Mutating a minibinder against a bacterial N-acetyltransferase domain protein

The target is an N-acetyltransferase domain-containing protein from Pseudomonadota.

Target sequence: MASVEIREETPLQDDVRALIAELNAFLEPLCPPEFRFCMTAEEMAEPNTTVFVARRNGVAIGCGALLRHDAELAEVKRMYVRATEQGRGVGGAILERIVARAEEEGIAILKLETGDQQPAACKIYERAGFRLCPAFADYPESPYSVFYEKPLARSVAA

Starting binder sequence: LKKLEDGYSPVIAKFTLSDGTRVVAWIYKVGDIVLVAAAPKKRRKWTEKEKKEVKERVKEILKEQGFEFDGTEKEKRGQLWFRFRRRRHHR

Backbone model:
Amino acid sequence: MASVEIREETPLQDDVRALIAELNAFLEPLCPPEFRFCMTAEEMAEPNTTVFVARRNGVAIGCGALLRHDAELAEVKRMYVRATEQGRGVGGAILERIVARAEEEGIAILKLETGDQQPAACKIYERAGFRLCPAFADYPESPYSVFYEKPLARSVAA
Amino acid sequence: LKKLEDGYSPVIAKFTLSDGTRVVAWIYKVGDIVLVAAAPKKRRKWTEKEKKEVKERVKEILKEQGFEFDGTEKEKRGQLWFRFRRRRHHR
Repeated sequence: MASVEIREETPLQDDVRALIAELNAFLEPLCPPEFRFCMTAEEMAEPNTTVFVARRNGVAIGCGALLRHDAELAEVKRMYVRATEQGRGVGGAILERIVARAEEEGIAILKLETGDQQPAACKIYERAGFRLCPAFADYPESPYSVFYEKPLARSVAA
Repeated sequence: LKKLEDGYSPVIAKFTLSDGTRVVAWIYKVGDIVLVAAAPKKRRKWTEKEKKEVKERVKEILKEQGFEFDGTEKEKRGQLWFRFRRRRHHR
């Protein structure tokens, strides 16, 4: 049985760019442009961001990103799993890797924004211990957005 | 600071400024180029003195790793950004 491997990778690869393009196309009809908060692949390659890519037999099937705002706050961005792989725990596995990395770095809280028409995504976040919160950082209040947060158990580094 | 290696995840440096402000820096190496993003521990506006101190501290850290500031910098979303290049000659 082929397992899913999740690794920290550059987003500047053709197959990862294709996942990002699929996510962008999925989001386009769901909200007006001023309430879409998409990172480009180039922005995802910046030093404040770590990208996780899920692969099955070498094929990229999903991704997610840890965007760091400061030492205490980071954000989960660009979560996507291809339709043919949804419902198989891949999204939850990516999210677990993001949480683990944030805890390793001593981040105090993770936050995220997601669309209000994505109940499956909301369920994944809620099962992972995220809970509703107000808009954060520079996000506007929006009828198209739902915001979640997860306080983290900080790792004590030697 | 750990030895910088090419990678897809940053190396993290932490330091404290003279006014007590704690800073985190994410340092990412791609070949001969190093990119740095720095933020205060908790998001707030930088004073001009703080920006100067952060720049000098990052320059010092990267000089020890064989890199020098190439003049490229910016401020974006409360973070300071710097670019460095590998020093070509050793004396």

All structures and outcomes here are computed predictions, and none has been tested by experiment.

The first variant carries Y28R. Tyr28, on the binder's second strand, rests against Pro47 in a target loop. With Y28R, the binder is predicted to grip the target better, and this becomes the working design. Arg28 still lies against Pro47 and adds a hydrogen bond to the backbone of target Ala45, while binder Lys74 gains a salt bridge to target Glu46. Arginine probably suits the spot because its stem can cover the proline while its tip reaches a backbone carbonyl.

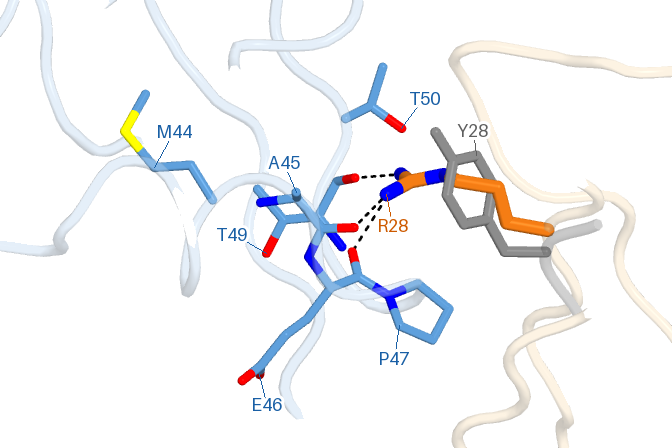
Y28R beside target Ala45, Glu46 and Pro47, with the old side chain in gray, the new one in orange and target residues in blue. In every panel, a dashed line is a polar contact in that particular model; the text counts only contacts that most of the models share.

A39N changes an alanine on the binder's third strand that touches target Asp70. The computed verdict on A39N is greatly reduced binding. The variant has no reliable bound pose, so its contacts cannot be read. One possibility is that the larger, polar side chain does not fit where the methyl group sat.

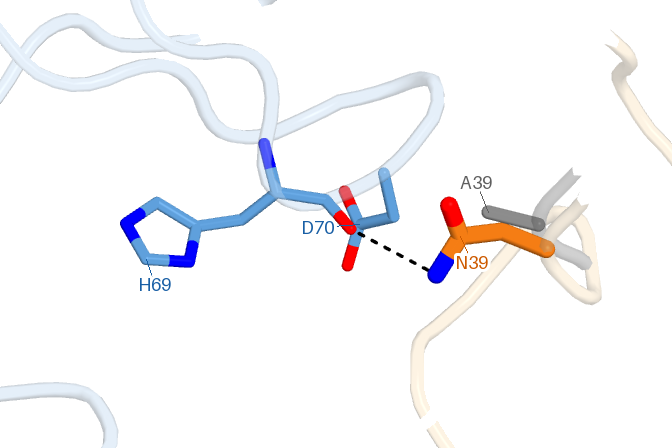
A39N near target His69 and Asp70.

R28F replaces the binder arginine that covers target Pro47 and bonds to the Ala45 backbone. Versus the working design, the R28F variant is predicted to be much the weaker binder. Phe28 keeps the proline contact but has no hydrogen bond donor in its side chain, and binder Trp26 also loses touch with Pro47. A hydrophobic ring alone seems a poor substitute for arginine here.

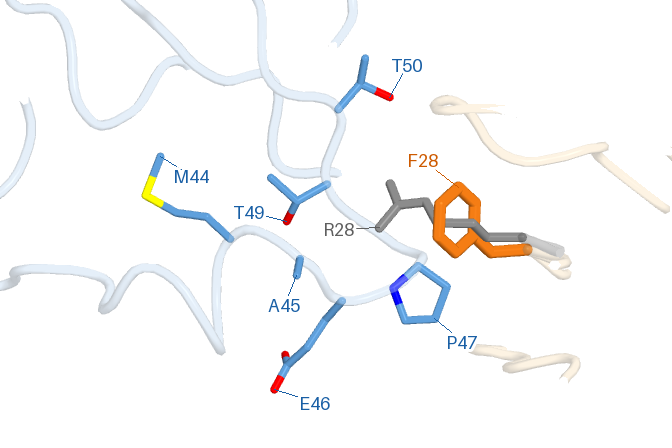
R28F near target Ala45, Glu46 and Pro47.

R43Y alters a binder loop residue that forms a salt bridge with target Asp138 and a backbone hydrogen bond to target Asp70. The modelled grip of the R43Y variant neither tightens nor loosens appreciably, and Arg43 stays. Tyr43 gives up the salt bridge but preserves the backbone bond. The charge pair may be worth little, as is common where water competes for both partners.

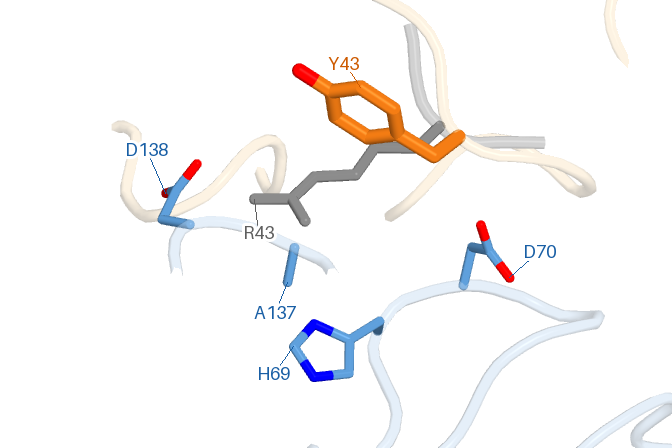
R43Y with target Asp70 and Asp138.

R28W again removes the binder arginine that contacts target Ala45 and Pro47. For predicted binding, R28W is detrimental. Trp28 spreads over Ala45, Glu46 and Pro47 without forming the backbone hydrogen bond. Its broader contact may explain why it fares less badly than phenylalanine, but all the aromatics seen here trail arginine, which suggests that the polar tip matters.

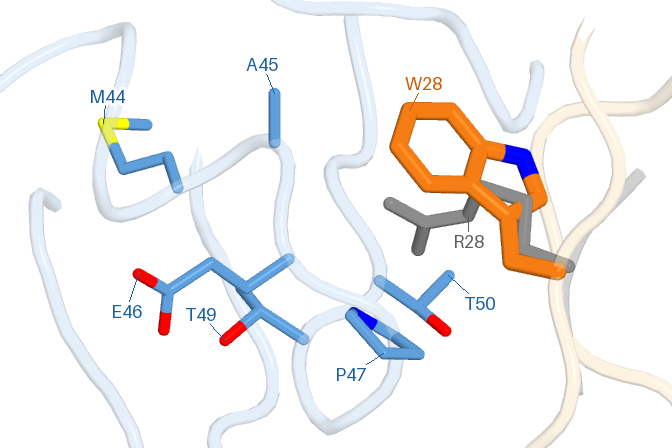
R28W alongside target Ala45, Glu46 and Pro47.

W26V changes a tryptophan on the binder's second strand that lies against target Pro47, Asn48, Arg68 and Asp70. With W26V, the binder is expected to grip the target far worse. Val26 reaches only Arg68. Binder Lys74 and Lys76 lose their salt bridges to target Glu46 and Glu43, and binder Gln79 loses its hydrogen bond to target Asn48. New contacts from binder Pro10, Ala37 and Pro40 do not compensate. The large ring probably spans two target loops and holds the surrounding interface in register.

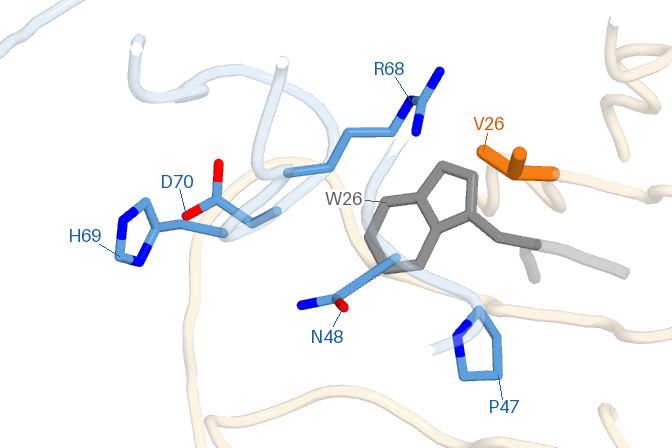
W26V among target Pro47, Asn48, Arg68 and Asp70.

R43E reverses the charge of the binder residue that pairs with target Asp138 and bonds through its backbone to Asp70. The predicted verdict on R43E is essentially unchanged binding, and the mutation is not kept. Glu43 loses the salt bridge and brings a negative charge close to Asp70, yet the backbone bond survives. As with tyrosine, the main chain appears to matter more than the side chain.

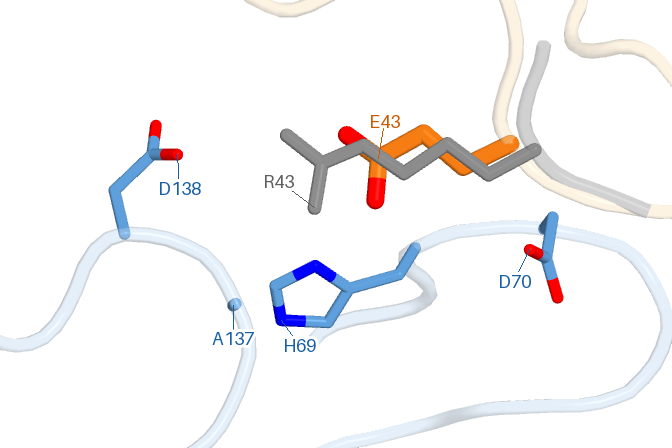
R43E with target Asp70 and Asp138.

W26R puts arginine in place of the binder tryptophan that touches target Pro47, Asn48, Arg68 and Asp70. Versus the working design, the W26R variant is probably a far weaker binder, going by the prediction. No dependable pose emerges. Arginine might pair with Asp70, but it would also sit near the positive Arg68, and like valine it lacks the broad, rigid surface of tryptophan.

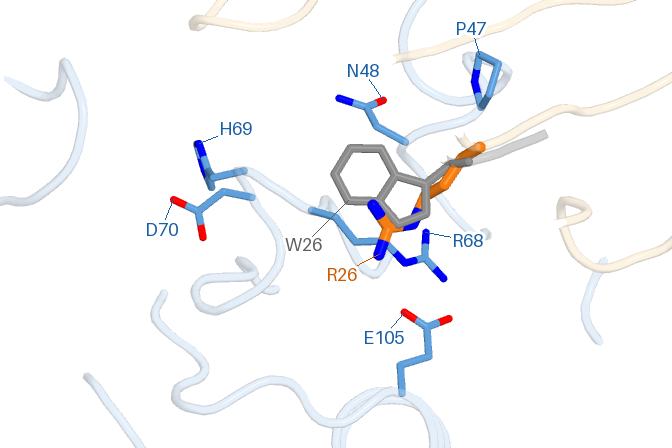
W26R near target Pro47, Asn48, Arg68 and Asp70.

The next variant combines A37W and K41Y. Ala37, on the binder's third strand, touches target Pro47 in the starting model. Lys41, in a binder loop, lies against target Ala71 and Glu72 and shares a backbone-to-backbone hydrogen bond with Ala71. The computed grip of this variant loosens sharply. Trp37 contacts Glu46, Pro47 and Asn48, while Tyr41 retains the Ala71 interactions but misses Glu72. Crowding at position 37 or the lost Glu72 contact could be responsible, but the two mutations cannot be judged separately.

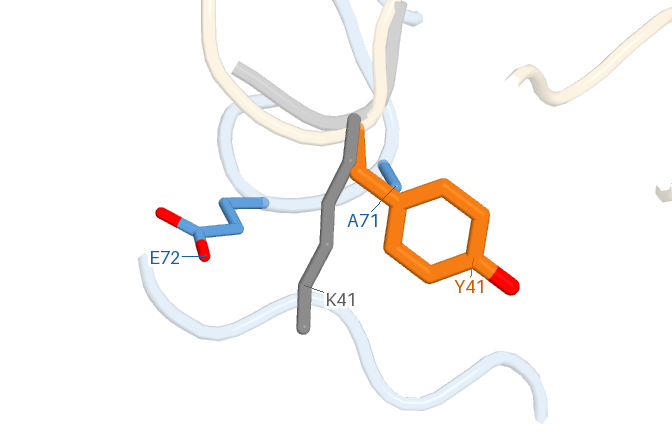
K41Y, one of the paired mutations, beside target Ala71 and Glu72.

A39G removes the binder methyl group that touches target Asp70. For modelled binding, A39G is detrimental, though less so than A39N. Gly39 makes no lasting contact with the target. The methyl probably fills a small space, and glycine may also make the strand less stable.

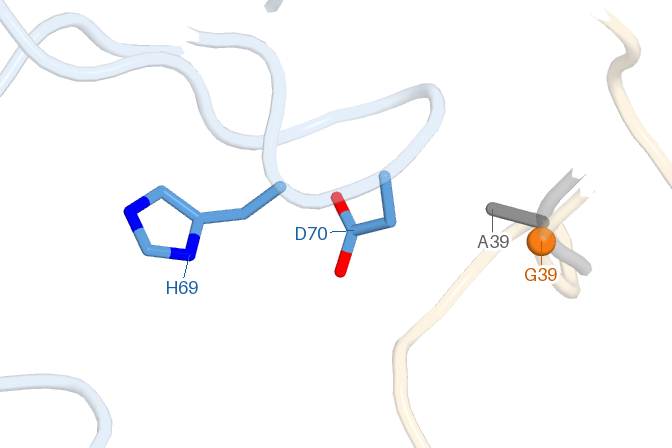
A39G near target His69 and Asp70.

W81F changes a residue on the binder's sixth strand that, in the working design, rests on target Pro47. With W81F, the binder is predicted to grip the target better, and the variant becomes the working design. Phe81 lies against Glu46 and Asn48, on either side of the proline. The smaller ring may settle more easily along this loop, although Trp81 also reached those residues in the starting model, so contacts alone do not explain the gain.

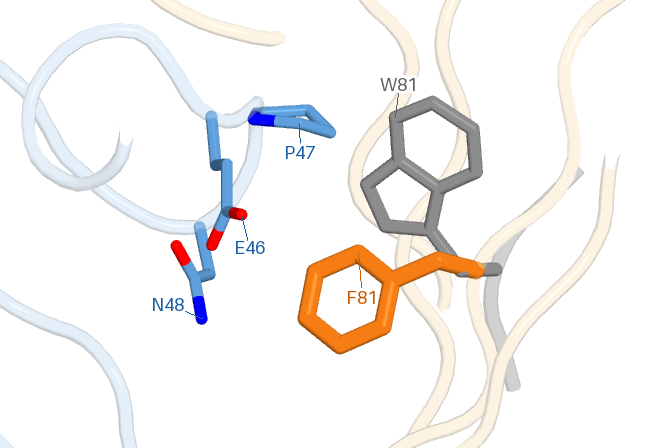
W81F against target Glu46, Pro47 and Asn48.

A39Q puts a longer, polar side chain at the binder alanine facing target Asp70. The computed verdict on A39Q is much reduced binding. Gln39 still touches Asp70 and adds a hydrogen bond to the backbone of target His69. Binder Ala37 and Phe81 pick up Pro47, but binder Trp26 loses it, and binder Val24 loses target Ala71. The new bond seems to come at the cost of shifting the neighboring contacts.

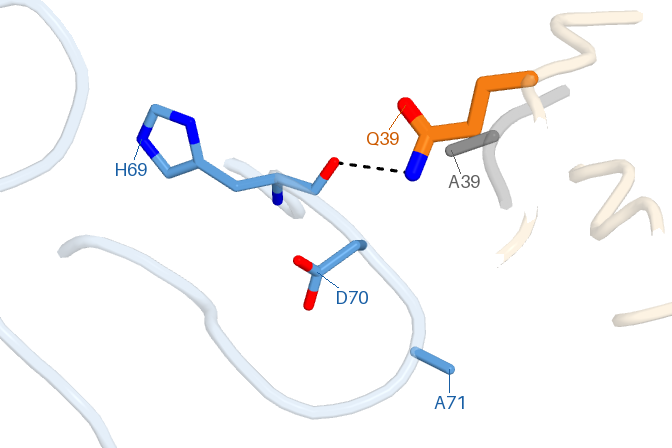
A39Q near target His69, Asp70 and Ala71.

K41H and R77N come together, both in binder loops. At this stage Lys41 touches target Ala71 and bonds to its backbone, while Arg77 has no consistent target contact. Versus the working design, this variant is predicted to be the stronger binder, and both mutations are carried forward. His41 keeps the Ala71 interactions and also lies against Glu72 and hydrogen bonds to it. Asn77 only grazes target Asp138. The histidine bond is a plausible source of the gain, but neither mutation is tested alone.

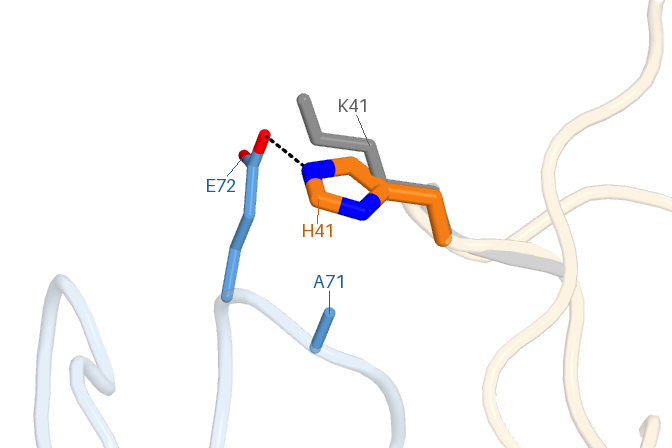
K41H, one of the paired mutations, beside target Ala71 and Glu72.

R43E is now made in this updated design, where binder Arg43 hydrogen bonds to target His69 in addition to its links with Asp70 and Asp138. The modelled grip of the R43E variant is about the same, so Arg43 remains. Glu43 keeps only the backbone bond to Asp70 and again sits near that residue's like charge. The repeat supports the view that this side chain contributes little.

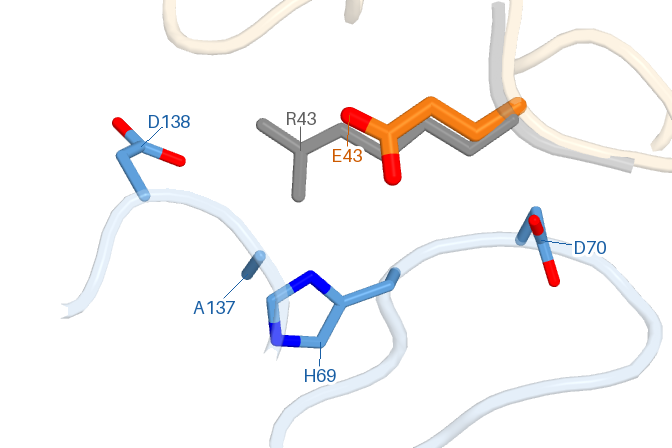
R43E with target His69, Asp70 and Asp138.

A39L places a bulky hydrophobic side chain at the binder alanine that touches target Asp70. For predicted binding, A39L is strongly detrimental. Leu39 keeps that contact, but binder Trp26 comes away from target Asn48 and Asp70, and binder Pro10 from target Arg68. Binder Ala37 and Gln79 gain packing against Asn48, to no avail. Since polar and nonpolar enlargements both fare badly, size is the likely problem.

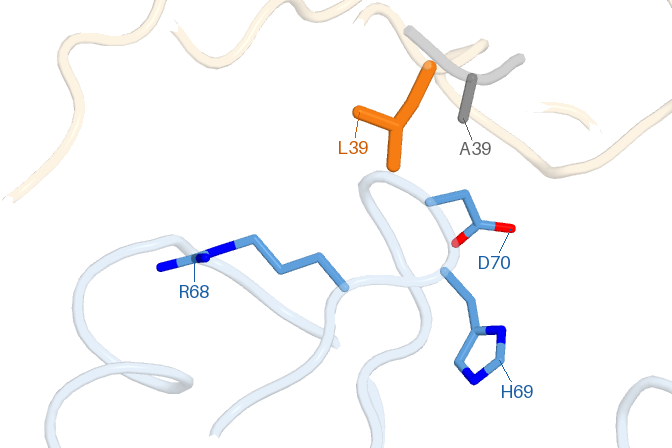
A39L near target Arg68, His69 and Asp70.

The best design carries Y28R, K41H, R77N and W81F. It is predicted to bind far better than the starting design, and its interface is modelled with confidence.

Final binder sequence: LKKLEDGYSPVIAKFTLSDGTRVVAWIRKVGDIVLVAAAPHKRRKWTEKEKKEVKERVKEILKEQGFEFDGTEKEKNGQLFFRFRRRRHHR

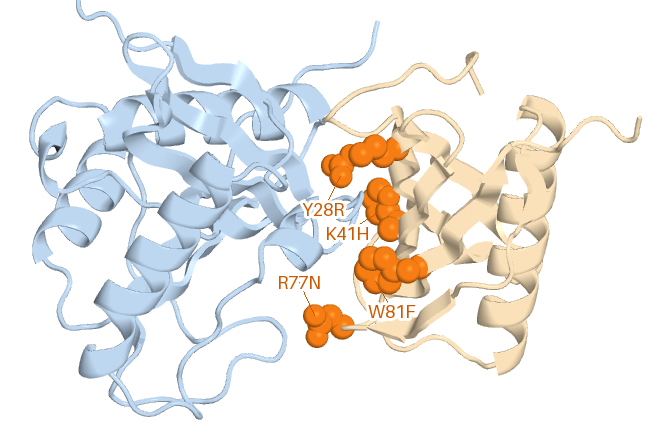
The final complex, with the target in pale blue, the binder in pale orange and the mutated side chains as orange spheres.

The predictions favor a binder that fits closely against two target loops, Glu46 to Asn48 and His69 to Glu72. Binder Trp26 spans them and is best kept, since valine and arginine both cost a great deal. Position 39 wants alanine against target Asp70: glycine appears too small, and asparagine, glutamine and leucine too large. Position 28 favors arginine over aromatics, and in the final model it covers target Pro47 while bonding to the backbone of Ala45, Glu46 and Thr49. At position 81, phenylalanine is preferred to tryptophan.

Histidine at binder position 41, bonding to target Ala71 and Glu72, is favored in combination with Asn77, whereas Trp37 with Tyr41 is a pairing to avoid. Position 43 tolerates positive, negative and aromatic side chains, all of which keep its backbone bond to target Asp70. Other binder contacts go untested and are sensible to preserve: Tyr8, Ser9, Pro10 and Ile12 along the region of target Glu8, Arg68, Arg101 and Glu105, the salt bridges from Lys74 and Lys76 to target Glu46 and Glu43, and the hydrogen bonds from Gln79 to target Asn48, Arg68 and His69.